# A minibinder for a DUF4382 domain-containing protein

The target is a DUF4382 domain-containing protein from Winogradskyella.

Target sequence: MKHLDLVKLFTFAFVIFLGTTSCSQDELSNGELSGVTVSLKTTSSDANDVFLEIDDVQVRISDDVDSLSSWVSLKTINSGTHNVSDLNDDLELMLVDQFEMASTYIYEIRLVLGDNNFLNINETLVSLDIEGAGSKTPSNLVETEFTANSVYNVVINLDLDQSISYNESEGMMTFNPRLYTEIRQIEY

Starting minibinder: SKFMRNLARLIRALAFIPQKFIDDVRNADPGDFERLRAIYEQFVRDYEGKLEQLRDLFEAYAASQ

In silico complex, binder last:
């Protein structure tokens, strides 16, 4: 009976080892990756400084909008509070720098905003409160396939003029983000 | 409640203003004393303004009890 127990033990260990090795080797392929760069620019008609806390950039890779597992972080660089009022075609804020991800269909892209948002008006710093359900994660449907061995440049445009308003009933400035997203494939 | 929202707003501003001051000093030329003085004066204005609003918030809340 000792030899049968030993054979069962080695067989069980061998199966576990093969399973992990085979799974690991079959799932790794450099030819199945795409690269993503994301930057932010803004549109503003006035000279007031706007400070926004940007925590993350995420994409939805599944049709299930309600699942947390549908959203994938693009590993944002430069997270934190930024003066976004000077961003334009000549000066963009890089949020994601050539992040490698599995080639897949992208349904939606979103910014994840924090609570530390401010506007400088008449030499006075005032708070911007994010208004409305879901406004801390403003998004665009992009419905674009990221193909393997390609790089995509994503530019998120934030319209500050349409996003910032005065709430007279609360006596405060509010932020309701209005964005659109442009995606371009980089050809090699 | 309105009190709690206003309190949270003021606390976030009071935490941000020192960081903005540090960043502004960091980005200024060390020999530009007029710019550095302007940065300091803006910081004092912002910070004292928010402390004053915080005091007023608590006084209004106390009066409403």
């Amino acid at each position: 009976m000792k030899h049968l127990d030993l054979v069962k033990l080695f067989t069980f260990a061998f199966v576990i080892f093969l399973g992990t090795t085979s799974c690991s080797q079959d799932e790794l392929s450099n030819g199945e990756l795409s690269g993503v760069t994301v930057s932010l620019k803004t549109t503003s008609s006035d000279a007031n400084d706007v400070f926004l806390e940007i925590d993350d950039v995420q994409v939805r890779i599944s049709d299930d909008v309600d699942s947390l597992s549908s959203w994938v972080s693009l590993k944002t660089i430069n997270s934190g509070t930024h003066n976004v009022s000077d961003l334009n075609d000549d000066l963009e804020l890089m949020l994601v720098d050539q992040f490698e991800m599995a080639s897949t269909y992208i349904y939606e892209i979103r910014l994840v905003l924090g609570d530390n948002n401010f506007l400088n008006i008449n030499e006075t710093l005032v708070s911007l409160d994010i208004e409305g359900a879901g406004s801390k994660t403003p998004s665009n449907l992009v419905e674009t396939e990221f193909t393997a061995n390609s790089v995509y440049n994503v530019v998120i445009n934030l319209d500050l003029d349409q996003s910032i308003s005065y709430n007279e009933s609360e006596g405060m400035m509010t932020f309701n983000p209005r964005l659109y997203t442009e995606i371009r494939q980089i050809e090699y | 409640s309105k009190f709690m929202r206003n309190l949270a707003r003021l606390i976030r501003a009071l935490a941000f203003i020192p960081q903005k001051f540090i960043d502004d000093v960091r980005n200024a030329d060390p020999g530009d004393f007029e710019r550095l003085r302007a940065i300091y004066e803006q910081f004092v204005r912002d910070y004292e303004g928010k402390l004053e609003q915080l005091r007023d918030l608590f006084e209004a809340y106390a009066a409403s009890q």

All structures and effects described here come from computational predictions of the binding interface, not from measurements.

## The binder's two contact helices

What does Asp46→Trp do in binder helix 2, where the aspartate only grazes target Glu123 and Leu125?

It brings a large predicted loss against the baseline, which is the starting design. The variant cannot be placed reliably on the target, so no contacts explain the result.

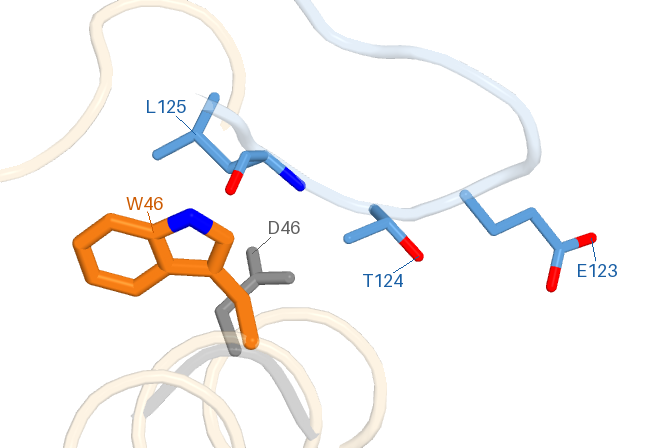
Asp46→Trp laid onto the earlier pose near target Glu123, Thr124 and Leu125, with the old side chain gray, the new one orange and target residues blue. Throughout, dashed lines are the polar contacts of just the one model drawn; only those that persist from model to model count as bonds in the text.

How does Phe16→Tyr/Arg45→Lys fare, given that Phe16 in helix 1 nestles among target Phe51, Thr81, Phe118 and Leu125, and Arg45 in helix 2 forms a salt bridge with target Glu123?

The pair is computed to be strongly unfavorable, with no dependable binding mode. A hydroxyl may suit that greasy patch poorly, but this round cannot separate the two mutations.

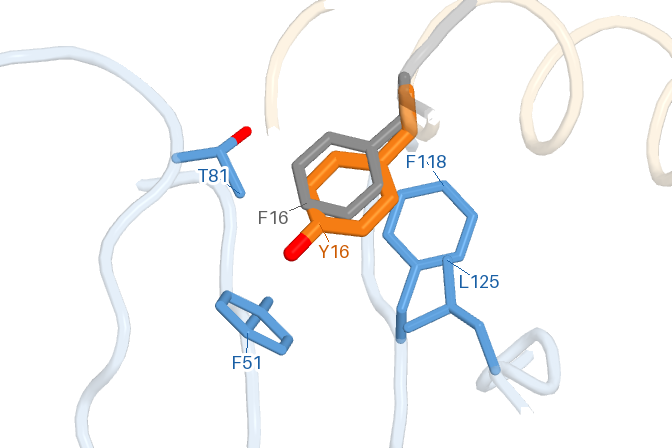
Phe16→Tyr laid onto the earlier pose, with target Phe51, Thr81, Phe118 and Leu125.

## Positive charges on helix 1

Binder Arg9 lies against target Ser127 and forms a salt bridge with target Asp129, so what follows from Arg9→Gln?

It is predicted to be harmful, and the binder's placement becomes uncertain. Glutamine cannot form a salt bridge, but that alone does not establish the cause.

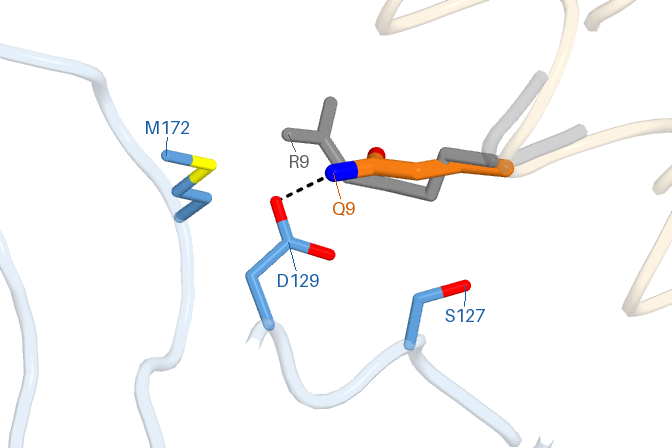
Arg9→Gln with target Ser127, Asp129 and Met172.

What about Arg12→Leu, at a binder residue that rests against target Asp115?

The predicted loss is large, and no trustworthy arrangement emerges. A long, positive side chain plausibly suits this acidic loop residue better than leucine does.

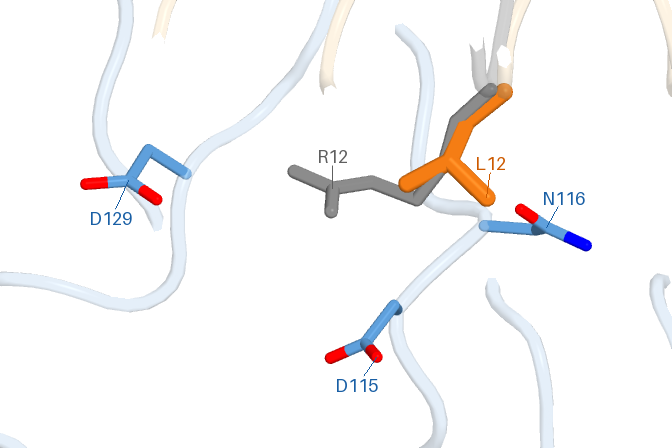
Arg12→Leu with target Asp115, Asn116 and Asp129.

Does Lys2→Arg matter, when binder Lys2 has no consistent contact with the target?

It is predicted to be very harmful, leaving the docking unresolved. The charge is preserved, and the contacts offer no explanation.

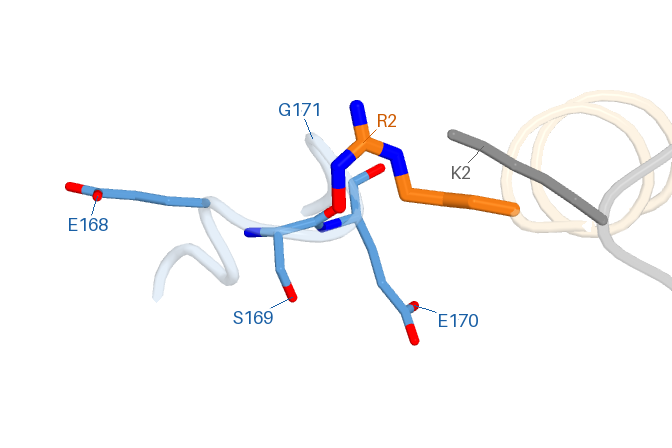
Lys2→Arg with target Glu168, Ser169, Glu170 and Gly171.

## Around target Leu125 and Phe51

In binder helix 2, Val44 makes no lasting target contact and Lys50 hydrogen-bonds to the backbone of target Leu125; what comes of Val44→Ile/Lys50→Phe?

A large predicted loss follows, with no credible placement. Phenylalanine cannot donate that hydrogen bond, but neither the missing bond nor either mutation can be singled out as the cause.

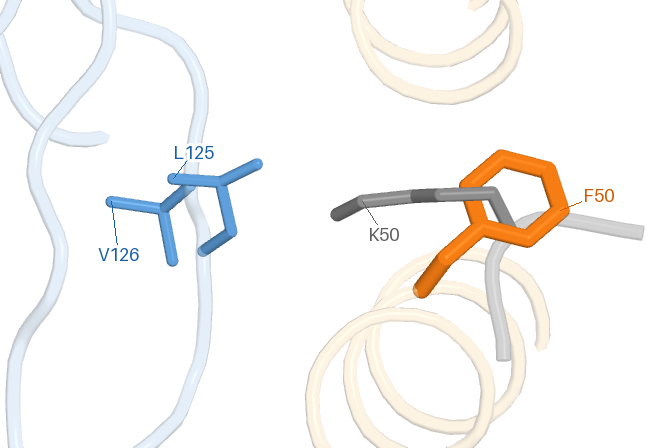
Lys50→Phe with target Leu125 and Val126.

What is the effect of Lys20→Tyr/Asp46→Trp, where Lys20 in helix 1 leans on target Phe51 and Asp46 skims target Glu123 and Leu125?

The combination is computed to be highly unfavorable, and its position on the target is unclear. Trp46 alone does similarly on this baseline, so little can be learned about Tyr20. The starting design remains the baseline.

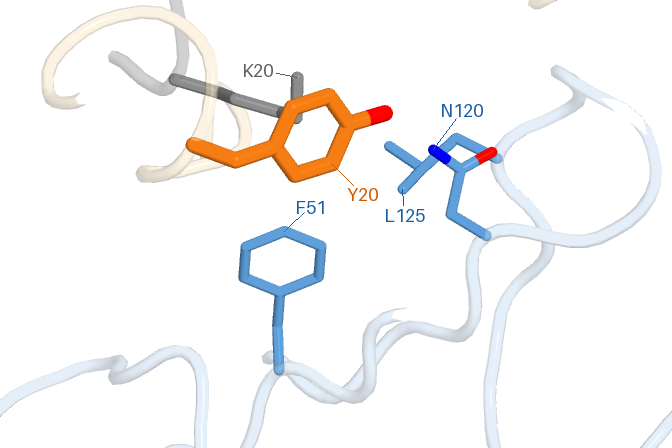
Lys20→Tyr laid onto the earlier pose, with target Phe51, Asn120 and Leu125.

Ala13 in binder helix 1 only just reaches target Phe118, so how does Ala13→Met compare?

It gives a predicted gain, and Met13 joins the baseline. The methionine lies across target Phe118, Leu125, Val126 and Ser127, while binder Arg12 also meets Phe118. The longer nonpolar side chain probably fills space that alanine leaves empty against these strands.

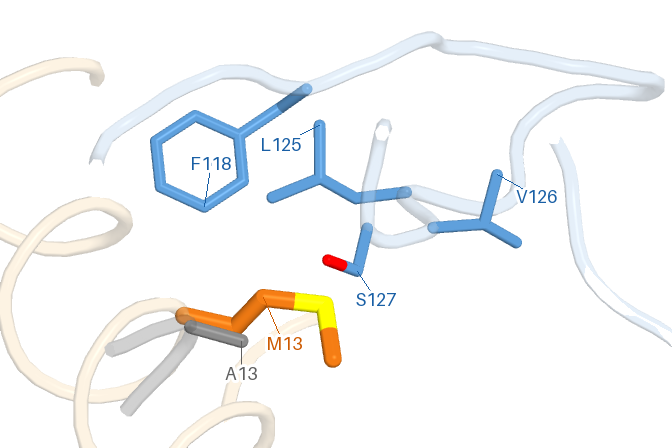
Ala13→Met with target Phe118, Leu125, Val126 and Ser127.

What happens with Pro18→Phe/Asp46→Trp, when Pro18 in helix 1 has no regular target contact and Asp46 now brushes only target Glu123?

The pair is predicted to be helpful, and both mutations are carried forward. Trp46 sits against target Phe51, Asn120 and Leu125 and hydrogen-bonds to Asn120, while Phe18 does not engage the target. Binder Arg45 lies against target Glu123 and regains its salt bridge there, and Arg12 leaves target Phe118.

Tryptophan offers a broad nonpolar face and a hydrogen-bond donor, which seems to suit this mixed surface. Given its earlier showing, it may depend on Met13, on Phe18 or on both. Replacing proline could also steady helix 1, so neither mutation gets sole credit.

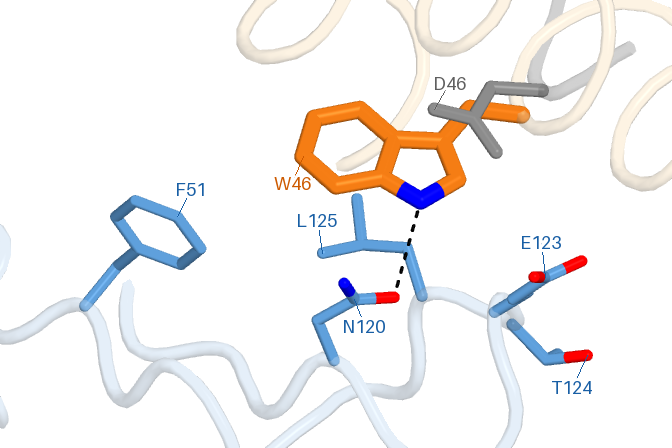
Asp46→Trp with target Phe51, Asn120, Glu123, Thr124 and Leu125.

Binder Lys50 now rests on target Leu125 as well as hydrogen-bonding to its backbone; what does Lys50→Met do?

This is computed to be favorable, and Met50 enters the baseline. The methionine keeps no persistent target contact, but binder Gln53 takes over the hydrogen bond to the Leu125 backbone. That handover may make lysine dispensable, although it does not fully explain the gain.

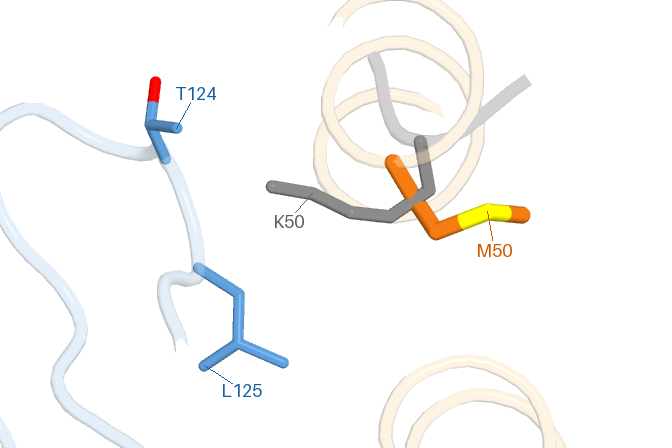
Lys50→Met with target Thr124 and Leu125.

## Helix 1 along the target's strands

How does Arg9→Ala fare, with Arg9 now touching target Ser127 and Met172 and still paired with target Asp129?

It is predicted to be harmless but no improvement, so Arg9 stays. Alanine keeps only a faint contact with Ser127. The salt bridge thus appears dispensable here, and the earlier loss with glutamine may reflect that side chain or a more fragile starting interface.

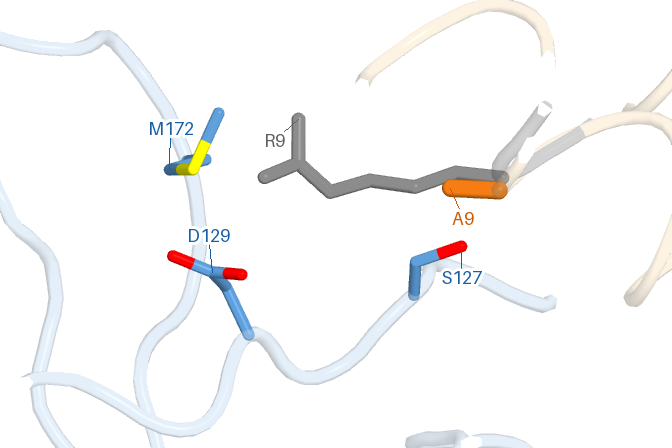
Arg9→Ala with target Ser127, Asp129 and Met172.

What does Ile17→Val change, given that binder Ile17 sits against target Leu125?

The computed effect is neutral, and the baseline keeps isoleucine. The shorter valine hardly reaches Leu125, suggesting that this contact contributes little.

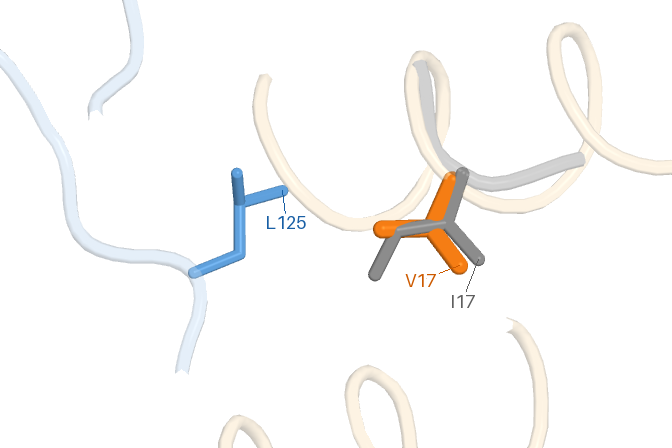
Ile17→Val with target Leu125.

And what of Ile17→Leu, at the same contact with target Leu125?

It too is predicted to be harmless, and is not adopted. Leucine has no sustained target contact, which supports the view that position 17 is peripheral.

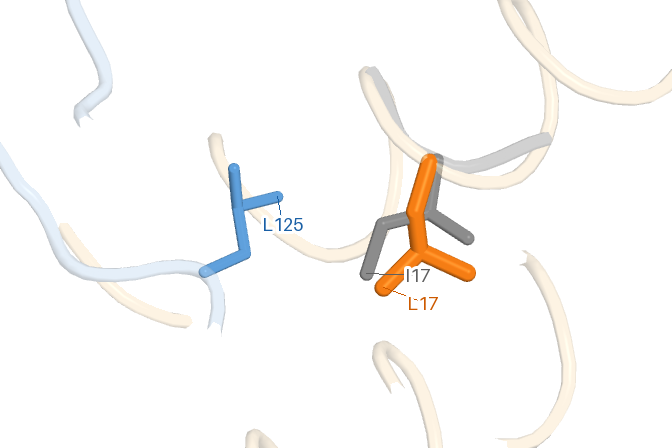
Ile17→Leu with target Leu125.

Binder Met13 spans target Phe118, Leu125, Val126 and Ser127, so where does Met13→Leu lead?

There is essentially no predicted gain or loss, and Met13 remains. Leucine loses Ser127 but keeps the others. Covering the nonpolar residues therefore seems to matter more than methionine's sulfur or extra reach.

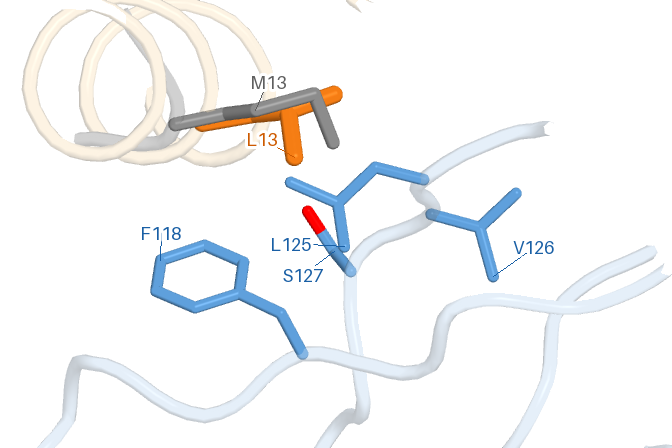
Met13→Leu with target Phe118, Leu125, Val126 and Ser127.

What does Phe16→Met do to the binder residue set among target Phe51, Thr81, Phe118 and Leu125?

It is computed to be strongly unfavorable, and no convincing docking remains. Methionine is also nonpolar, so the patch probably needs the flat, rigid shape of the ring as well.

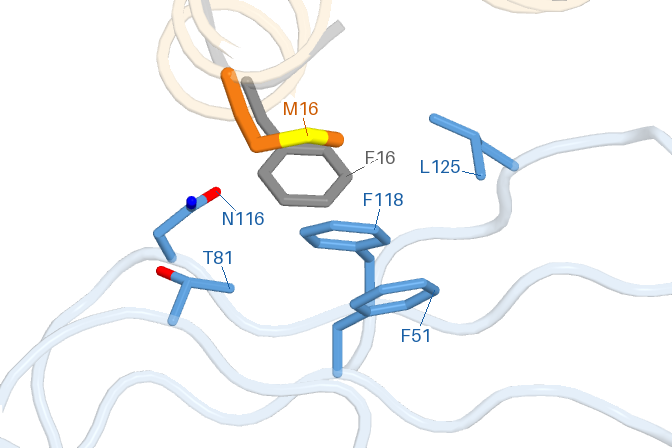
Phe16→Met with target Phe51, Thr81, Asn116, Phe118 and Leu125.

How does Phe16→Tyr do by itself, replacing the ring that contacts target Phe51, Thr81, Phe118 and Leu125?

It brings a large predicted loss, so Phe16 stays. The binder shifts, and tyrosine keeps Phe51, Thr81 and Phe118 but loses Leu125. Binder Arg9, Ile17 and Lys20 part from target Met172, Leu125 and Phe51, respectively, while Arg12 gains contact with target Asn116, including a backbone hydrogen bond. The hydroxyl is probably too bulky or too polar for the original fit.

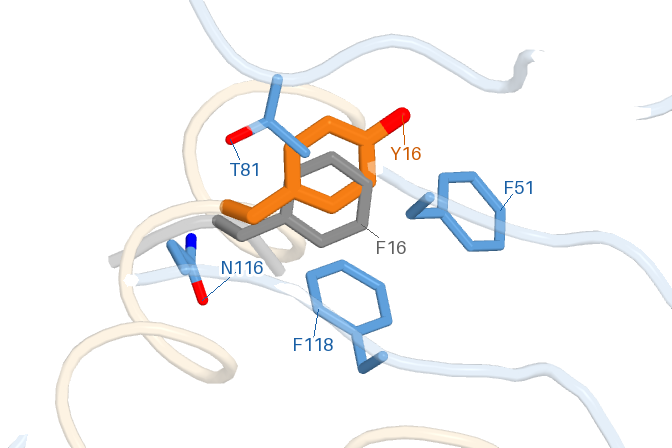
Phe16→Tyr with the old binder laid onto the new pose, showing target Phe51, Thr81, Asn116 and Phe118.

## The whole interface

The best design carries Ala13→Met/Pro18→Phe/Asp46→Trp/Lys50→Met. It shows a large predicted gain over the start, and its interface is modelled with confidence.

Best design: SKFMRNLARLIRMLAFIFQKFIDDVRNADPGDFERLRAIYEQFVRWYEGMLEQLRDLFEAYAASQ

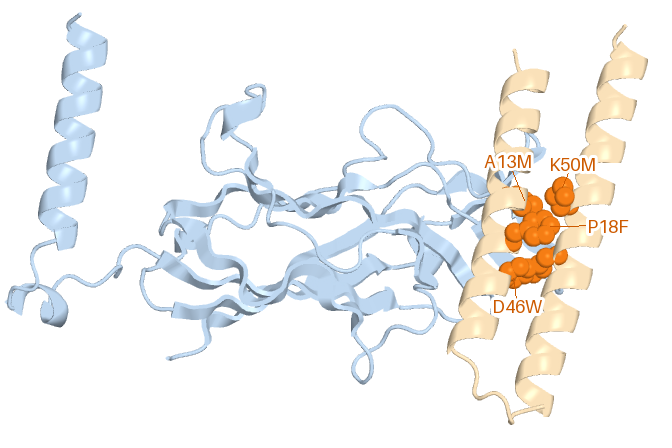
The whole final complex, with the target pale blue, the binder pale orange and the side chains that differ from the start as orange spheres.

The predictions favor a binder that covers the nonpolar strand surface formed by target Phe51, Phe118 and Leu125. Binder positions 13 and 16 appear to carry much of it: 13 prefers a sizeable nonpolar side chain, methionine or leucine, and 16 prefers phenylalanine. Trp46 extends the coverage and hydrogen-bonds to target Asn120, but is favored only in designs that also have Met13 and Phe18.

At the edges, the predictions favor keeping binder Arg12 beside target Asp115, and methionine over lysine at 50, with Gln53 bonding to the target's Leu125 backbone. Binder Arg45 pairs with target Glu123 and Lys20 rests on target Phe51, though neither is tested alone. In the improved design, position 17 accepts isoleucine, valine or leucine, and position 9 tolerates alanine.

The predictions argue most clearly against tyrosine or methionine at binder position 16. Leucine at 12, glutamine at 9 and arginine at 2 are also disfavored, though each is tested only on the starting design.